# Side-chain requirements of a nanobody against an Rpn family nuclease

The binding site on the Rpn family recombination-promoting nuclease/putative transposase from Burkholderiaceae posed a mixed chemical problem. Hydrophobic side chains on its helices and strands lay among charged groups and beside polar loops, so a binder had to cover nonpolar surface without leaving buried polar groups unpaired. All structures and effects on binding were computed rather than measured.

Target sequence: MIPPRFLRAVNNARPHGAHRYDLFGPKIGRRLTLFGRLALDLWVRLETDPHVVTYCERPLCIPDAKPPRVVDFWVRTHDDEKLCLVLQTAEARSVAQGGRLFPAFQLWSQTSSLQLQMIHPRELDDPQVLHENRIMMLRYLAGSYARPVEKLTSDVITACSDGATLAELERRFATVDPMLVRSAVFRLVLRGEVACPALAFEPLGPNTHLEPV

Starting nanobody sequence: QVQLQESGGGLVQPGGSLRLSCAASGFTFGALHMSWVRQAPGEGREWVSGISVDGFWKDYADSVKGRFTIARDNVKNTLYLLMDSLKSDDTAVYYCAKHRNLRHITIIDDIDSWGQGTQVTVSS

Backbone model:
């Protein structure tokens, strides 16, 4: 396993007026604090995206930026590493007009094998049902984080080979704690190893359909 | 049955532009990553660009960065490649490609289905 390039946020200083979220991140195996709804929305995507391996919130301050500017996330994907900047209103306007944000920093990131990715807030507008389903799945993963579920996840994949509802899986594994059965199912969905076609359209529940990828 | 049908290829002068389209059916298009792959005469297949299931992650081969733009429309089940500033080296058959899983968007070995391809020819 390659160690993370960034381990901890540069600080936990709360921006004025920003809502504070105290969370547990299953992919990083630790607690973290996020400020503002956009940071939460991006975090939910990072934690629920099979392409994303790990991440670090607020990994560094952009050198010599005025006013001070903190990078929102460092992200390791299965393909590369990225620095993510969620654009503020003035920054989005500048980019739309052909301006270059932080040109010295962009050069540094390129030479450090880090792709700087600028994210418009509109890119984080997910359907509310999808957002709530992802939060629910993450709560189950957090609650079962320390539990070994490798055999159970293997058995669940096999049980999904002809399609199954969540209720059917819970019945099939009735000798196992239902919370662990759901956690195993949700781990497989978030890894992209089991499909949940209605994830963006219907709340998760007993009739939720699961099928092979 | 997975079906991928490319269109939009043709003959264009250097510096010109083309827009490729790929109509997809027979699978849940919005549940999988997609790529464009090309094959020049006498060469192996080369990954050109990939896009994640929701379009959030996009990547490009170094040879096309800044000139090509990948996009997808999950309502219309269509993958696009906008090609600008075309060079003679871009001459190839371009294939729409479906990924096997959700781990990678850049690795050609993770592709399990291909279309018939559309010919792009850049010549003076």
């Amino acid at each position: 396993m390659i160690p993370p390039r960034f381990l901890r946020a540069v600080n936990n200083a709360r921006p004025h007026g920003a809502h504070r979220y105290d969370l547990f991140g299953p992919k990083i195996g630790r607690r973290l604090t996020l400020f503002g709804r956009l940071a939460l929305d991006l975090w939910v995507r990072l934690e629920t995206d099979p392409h994303v391996v790990t991440y670090c919130e607020r990994p560094l301050c952009i050198p010599d930026a005025k006013p001070p500017r903190v990078v929102d996330f460092w992200v390791r994907t299965h393909d590369d590493e990225k620095l993510c900047l969620v654009l503020q209103t003035a920054e989005a306007r500048s980019v739309a007009q052909g301006g270059r944000l932080f040109p010295a920093f962009q050069l540094w990131s390129q030479t450090s094998s880090l792709q700087l990715q600028m994210i418009h807030p509109r890119e984080l507008d997910d359907p509310q049902v999808l957002h709530e389903n992802r939060i629910m799945m993450l709560r189950y993963l957090a609650g079962s984080y320390a539990r070994p579920v490798e055999k159970l996840t293997s058995d669940v994949i096999t049980a999904c080979s002809d399609g199954a509802t969540l209720a059917e899986l819970e019945r099939r594994f009735a000798t196992v704690d239902p919370m662990l059965v759901r956690s195993a199912v949700f781990r497989l969905v978030l890894r992209g190893e089991v499909a949940c076609p209605a994830l963006a359209f219907e709340p998760l529940g007993p009739n939720t359909h699961l099928e092979p990828v | 049955q997975v079906q991928l049908q490319e269109s939009g290829g043709g003959l264009v002068q250097p510096g010109g532009s083309l827009r490729l389209s790929c109509a997809a059916s027979g699978f849940t298009f919005g549940a999988l990553h997609m790529s464009w792959v090309r094959q020049a005469p006498g060469e192996g297949r080369e990954w050109v660009s990939g896009i994640s299931v929701d379009g959030f992650w996009k990547d490009y081969a170094d040879s096309v960065k800044g000139r090509f733009t990948i996009a997808r429309d999950n309502v219309k089940n269509t993958l696009y490649l906008l090609m600008d500033s075309l060079k003679s080296d871009d001459t190839a058959v371009y294939y729409c490609a479906k990924h096997r899983n959700l781990r990678h968007i850049t690795i050609i070995d993770d592709i399990d289905s291909w279309g018939q391809g559309t010919q792009v020819t850049v010549s003076s």

Residues were numbered sequentially along each chain, without an antibody numbering scheme. In the starting nanobody's CDR2, D54 formed a salt bridge with target R45, F56 lay against target L42, R45, I119 and L124, and W57 contacted target L46, H51, V52, K82 and Q117. CDR3 residues L102 to T106 ran along the target loops bearing P50, H51, H78 and D79. All mutations were in the nanobody, and each design was compared with the parent sequence, meaning the best design up to that point.

## 1. W57M, R103V and T106N

The combination of W57M, R103V and T106N was predicted to be severely damaging, and no reliable binding mode emerged. Methionine lacked the indole with which W57 had hydrogen-bonded to target D49, while the other mutations altered side chains touching target H78 and D79. Their individual effects could not be separated.

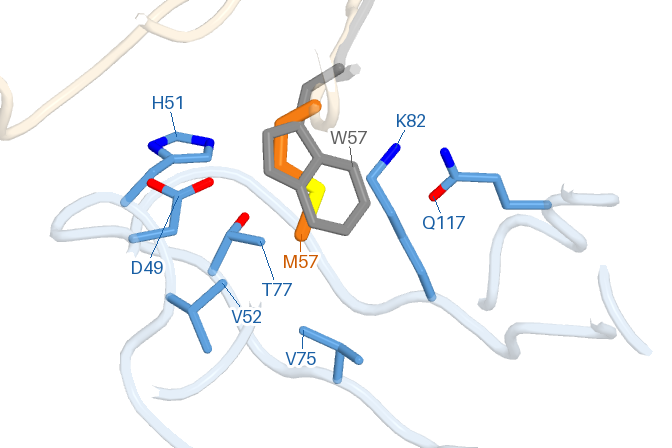
W57M near target D49, H51, K82 and Q117, with the old side chain in gray, the new one in orange and target residues in blue. Only one of the repeated predictions is pictured each time, with dashes for its possible hydrogen bonds; the text follows the consensus of the predictions, so the two can differ.

## 2. L102Y

L102Y in CDR3 was expected to reduce affinity. Tyrosine kept leucine's contact with target P50 and reached target G192, but the main-chain hydrogen bond to target H51 disappeared, as did the bond between binder F56 and target Q117. The larger ring may have gained packing at the expense of backbone alignment.

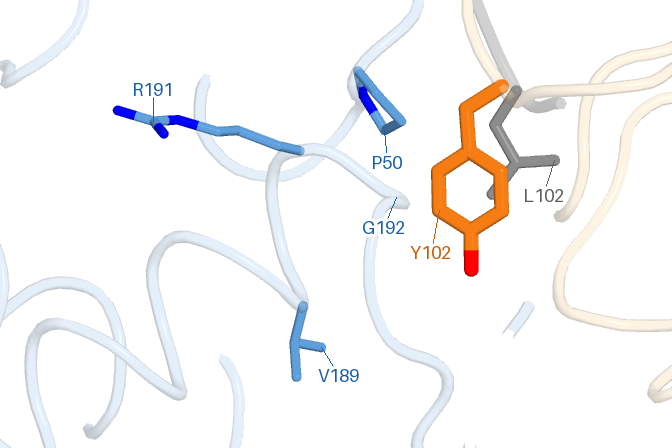
L102Y with target P50, V189, R191 and G192.

## 3. F29L, H104Y and I107K

Together, F29L, H104Y and I107K were predicted to be advantageous, and this design became the parent sequence. Y104 still rested on target H78 but lost histidine's hydrogen bond to target D79. Position 29 in CDR1 had no stable target contact, and position 107 only grazed target D79, before and after. A new salt bridge between binder D59 and target K82 may have contributed, although no single mutation could be credited.

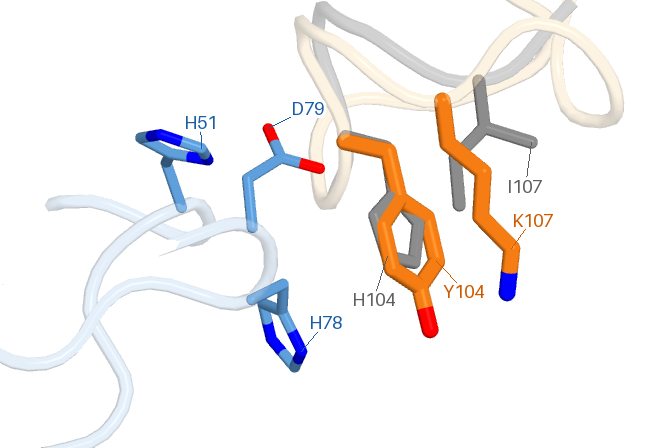
H104Y and I107K with target H51, H78 and D79.

## 4. V53W

V53W in CDR2 was expected to enhance affinity and was carried forward. Valine had made no lasting contact, whereas tryptophan reached target L130 and A200, probably burying nonpolar surface beyond the range of a short side chain. Binder N101 and R103 also gained contacts with target V213 and R191, respectively. These gains apparently outweighed binder W57 parting from target V52 and binder D54 approaching the similarly charged target D126.

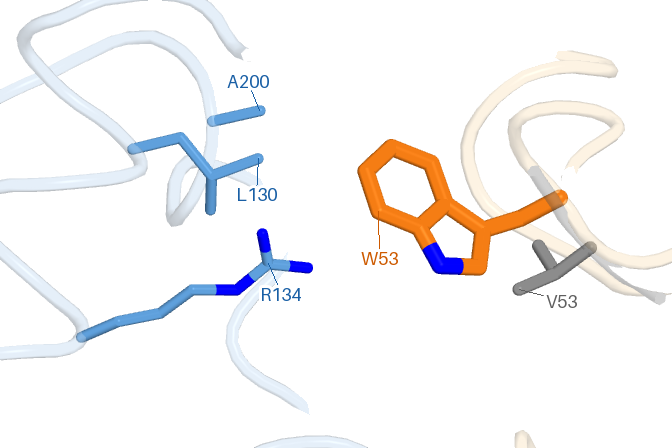
V53W with target L130, R134 and A200.

## 5. D54L

A large reduction in affinity was expected from D54L. Leucine lay against target R45 and formed a backbone hydrogen bond to target Q117, but the salt bridge was gone and the nanobody adopted a different orientation. Pairing with target R45 seemed to matter more than relieving repulsion from target D126.

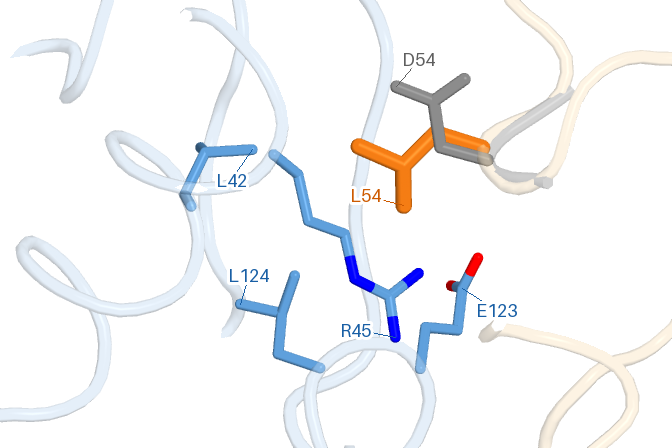
D54L with target L42, R45, E123 and L124, with the old binder superimposed on the new pose.

## 6. D54F, L102Y and T106V

The design carrying D54F, L102Y and T106V was expected to have far lower affinity and could not be placed reliably on the target. It removed the charge facing target R45, repeated the tyrosine of design 2, and replaced the threonine hydroxyl beside target D79 with a methyl group. Any of these could have contributed.

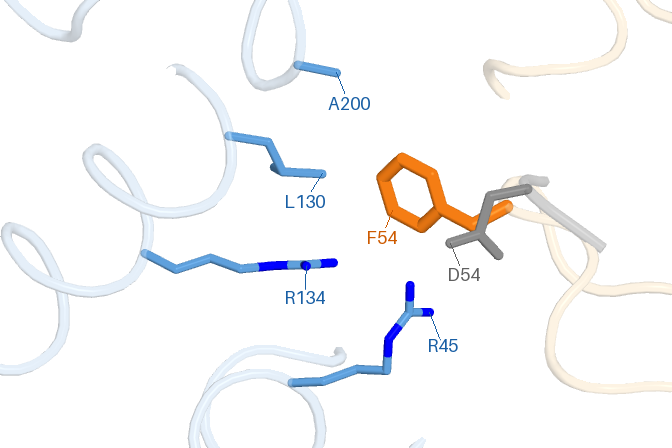
D54F, overlaid on the earlier design's pose, with target R45, L130, R134 and A200.

## 7. H33N, Y104H and D109E

H33N, Y104H and D109E were predicted to be tolerated, with essentially no net change, so the parent sequence was retained. H104 regained its hydrogen bond to target D79, while positions 33 and 109 still had no steady partner. CDR3 contacts with target R191, G192 and V213 were lost, possibly offsetting the restored bond.

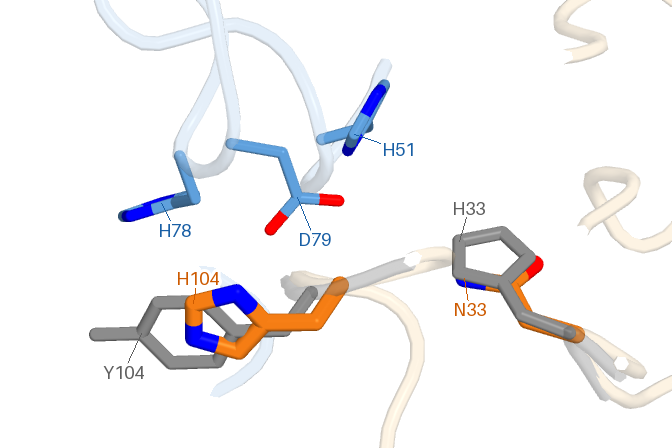
Y104H and H33N with target H51, H78 and D79.

## 8. F56L

F56L in CDR2 was predicted to be highly damaging. Phenylalanine had spanned target L42, R45, I119, E123 and L124, of which leucine reached only I119. The backbone hydrogen bond to target Q117 survived and binder K58 gained a salt bridge with target E123, but neither compensated. The smaller, branched side chain apparently could not cover this patch.

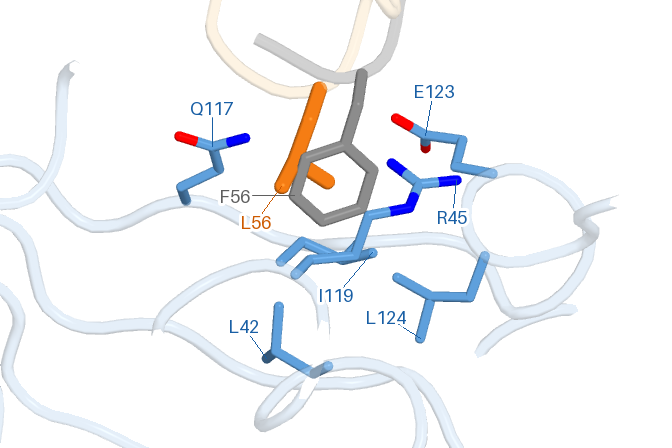
F56L with target L42, R45, Q117, I119, E123 and L124.

## 9. F56E, D59H and Y104H

Combining F56E, D59H and Y104H was expected to reduce affinity sharply, and no dependable complex was obtained. F56E put a carboxylate where a ring had met largely nonpolar surface, and D59H removed the acidic partner of target K82. Both were likelier causes than Y104H, which had been part of a tolerated design.

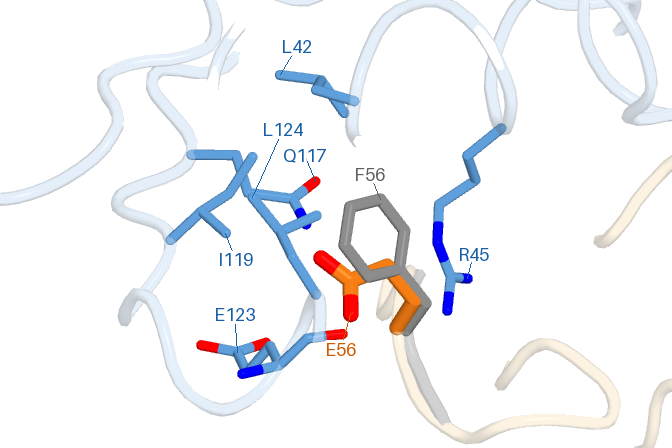
F56E, overlaid on the earlier design's pose, with target L42, R45, I119, E123 and L124.

## 10. R100T

R100T in CDR3 was predicted to be damaging. Neither arginine nor threonine held a steady target contact, so direct interactions did not explain the result. Binder W53, N101 and R103 lost contact with target A200, V213 and R191, respectively, suggesting that R100 may have helped position the binding loops.

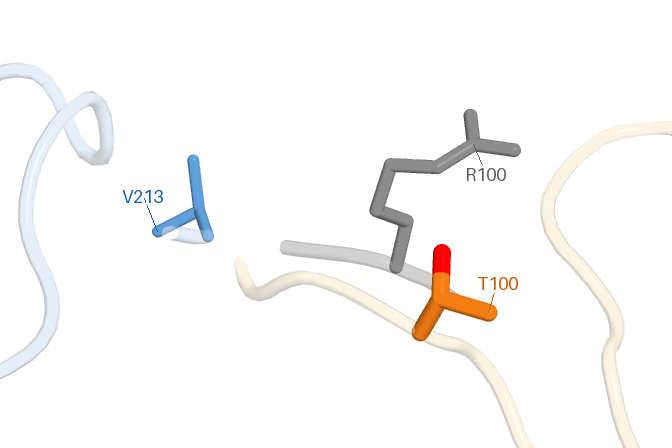
R100T with target V213.

## 11. W57S, R100W and N101L

A steep fall in affinity was expected with W57S, R100W and N101L, which left the binding mode unresolved. Serine was far too small to replace an indole that had touched target L46, H51, K82, C84 and Q117. The other mutations removed R100 and altered the residue beside target V213, so the loss could not be assigned to position 57 alone.

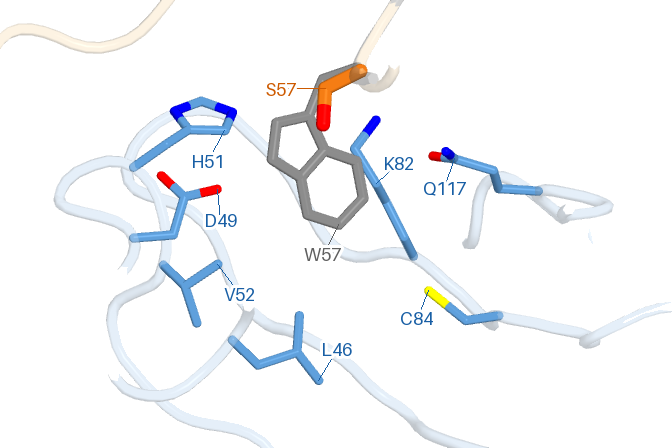
W57S, overlaid on the earlier design's pose, with target L46, D49, H51, K82, C84 and Q117.

## 12. L102Y, R103S and Y104L

The adjacent mutations L102Y, R103S and Y104L were predicted to be strongly damaging, and the model gave no trustworthy placement. In the parent sequence, this stretch had hydrogen-bonded through its backbone to target H51 and covered target P50, H78, R191 and G192. Changing its side chains together probably disrupted that fit.

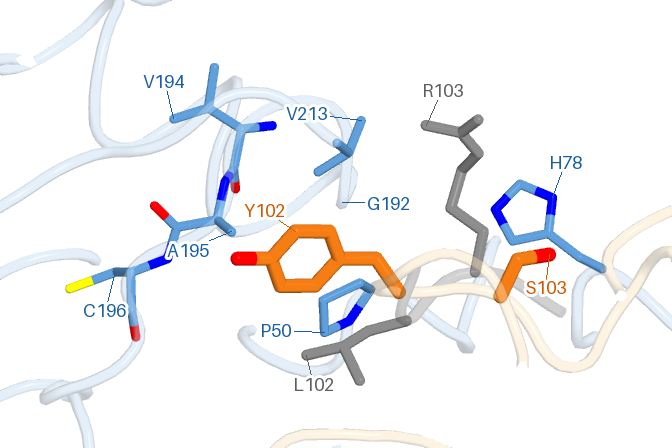
L102Y and R103S, overlaid on the earlier design's pose, with target P50, H78, G192 and V213.

## 13. R100I, N101M and Y104T

R100I, N101M and Y104T were expected to reduce affinity greatly. The nanobody bound differently in the model: position 101 moved from target V213 to target R45, I119 and L124, and position 104 from target H78 to D79, while I100 had no stable partner. M101 thus occupied the patch previously covered by binder F56, suggesting that its new contacts reflected a displaced interface.

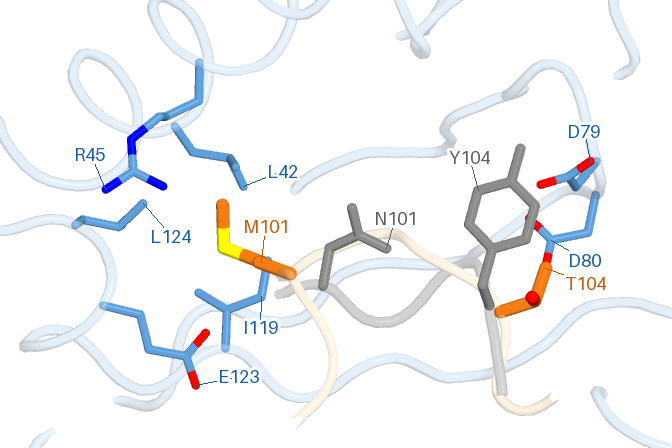
N101M and Y104T with target R45, D79, I119 and L124, with the old binder superimposed on the new pose.

## 14. F56I, R100K and Y104P

The set of F56I, R100K and Y104P was predicted to be very damaging and yielded no well-defined complex. Isoleucine, like leucine, lacked the broad ring of F56. Proline could have distorted CDR3 beside target H78, and lysine kept the charge of R100 but not its shape, so the cause remained uncertain.

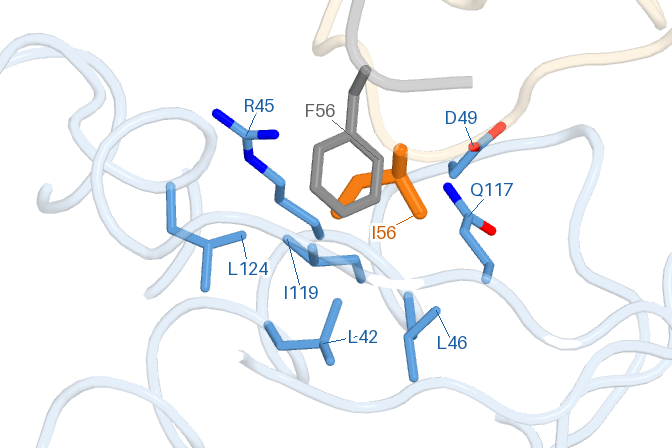
F56I with target L42, R45, L46, Q117, I119 and L124.

## 15. L29F, N101S and Y104H

L29F, N101S and Y104H were expected to enhance affinity, and all were carried into the parent sequence. H104 hydrogen-bonded to target D79 while staying against target H78. S101 only brushed target V213, where asparagine had packed, and F29 had no steady target contact.

Nearby, binder R103 exchanged its packing against target R191 for a hydrogen bond to that residue's backbone and gained a salt bridge with target E193, while binder K107 settled against target D79. The smaller serine may have allowed this rearrangement, but it was not tested alone.

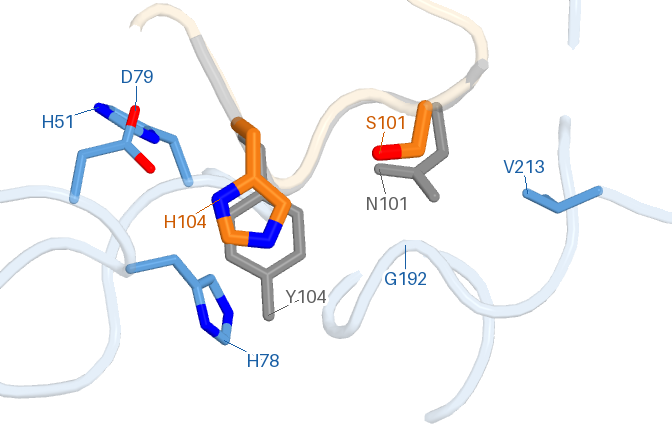
Y104H and N101S with target H51, H78, D79, G192 and V213.

## 16. D54S, R100K and D109E

Reduced affinity was expected from D54S, R100K and D109E. Serine made only marginal contact with target R45, K100 lost arginine's faint contact with target V213, and position 109 still had no stable partner. Loss of the D54 salt bridge was a plausible cause, consistent with design 5, although the other mutations may have contributed.

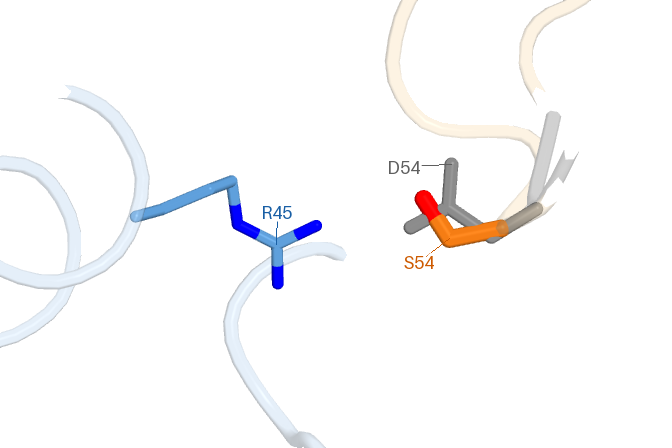
D54S with target R45.

## 17. F56Y

F56Y was predicted to be severely damaging. Tyrosine retained contacts with target L42, R45 and I119 and the backbone hydrogen bond to target Q117, but lost target E123 and L124. The salt bridge between binder D54 and target R45 also broke. The added hydroxyl probably fitted poorly, shifting the ring and disturbing the neighboring ion pair.

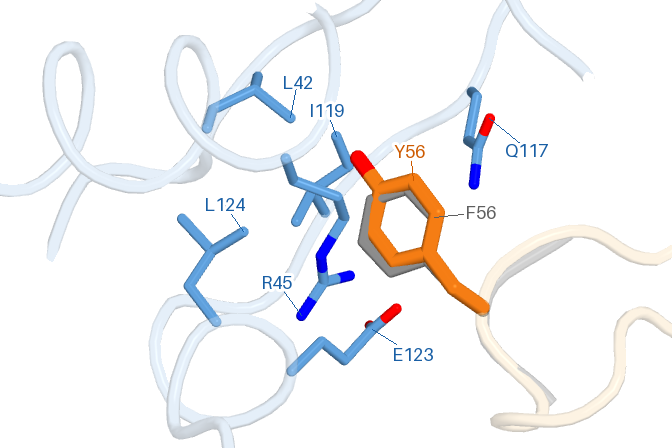
F56Y with target L42, R45, Q117, I119, E123 and L124.

## 18. D54E, F56D and R103F

With D54E, F56D and R103F, affinity was expected to drop substantially, and no credible binding geometry was found. D54E kept the charge facing target R45 but lengthened the side chain, F56D exchanged the packed ring for a small acid, and R103F removed the positive partner of target E193. The effect of the conservative D54E mutation alone remained unknown.

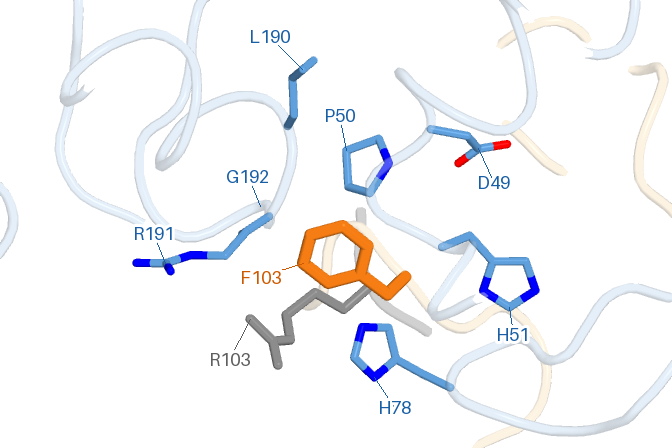
R103F, overlaid on the earlier design's pose, with target P50, H51, H78, R191 and G192.

## Best design and preferences of the site

Design 15 was the best overall, with predicted binding far better than that of the starting nanobody. It differed from the start by V53W, N101S and I107K, since positions 29 and 104 had reverted.

Final nanobody sequence: QVQLQESGGGLVQPGGSLRLSCAASGFTFGALHMSWVRQAPGEGREWVSGISWDGFWKDYADSVKGRFTIARDNVKNTLYLLMDSLKSDDTAVYYCAKHRSLRHITKIDDIDSWGQGTQVTVSS

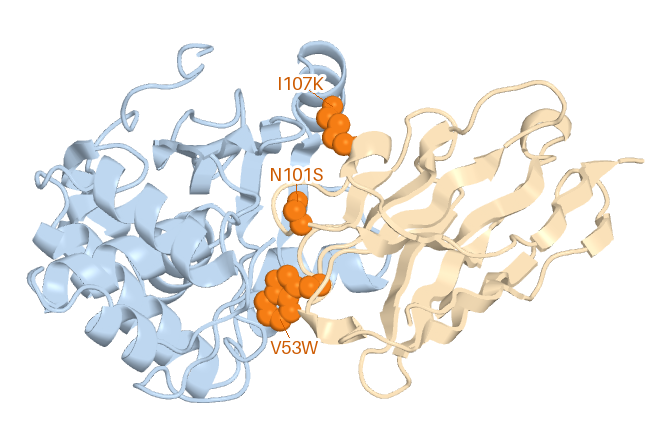
The final complex, with the target in pale blue, the nanobody in pale orange and side chains that differ from the start as orange spheres.

In CDR2, the predictions favored aromatic side chains flanked by acids. Tryptophan at 53 reached target L130 and A200, and phenylalanine at 56 fitted the patch around target L42, I119 and L124, where both leucine and tyrosine fared much worse. Tryptophan at 57 combined broad packing with a hydrogen bond to target D49, although it was only replaced alongside other mutations. Aspartates at 54 and 59 paired with target R45 and K82, with the evidence stronger for 54.

In CDR3, the predictions favored a backbone able to hydrogen-bond to target H51 and D79, through binder L102, R103, I105 and T106. The best model paired arginine at 103 with target E193 and placed polar H104, T106 and K107 around target D79, though tyrosine also served at 104. Arginine was preferred to threonine at 100 despite little direct contact. The changes to avoid, by these predictions, were removing the charge at 54, reducing the size or raising the polarity of 56, placing tyrosine at 102, and replacing several interface side chains with dissimilar ones at once.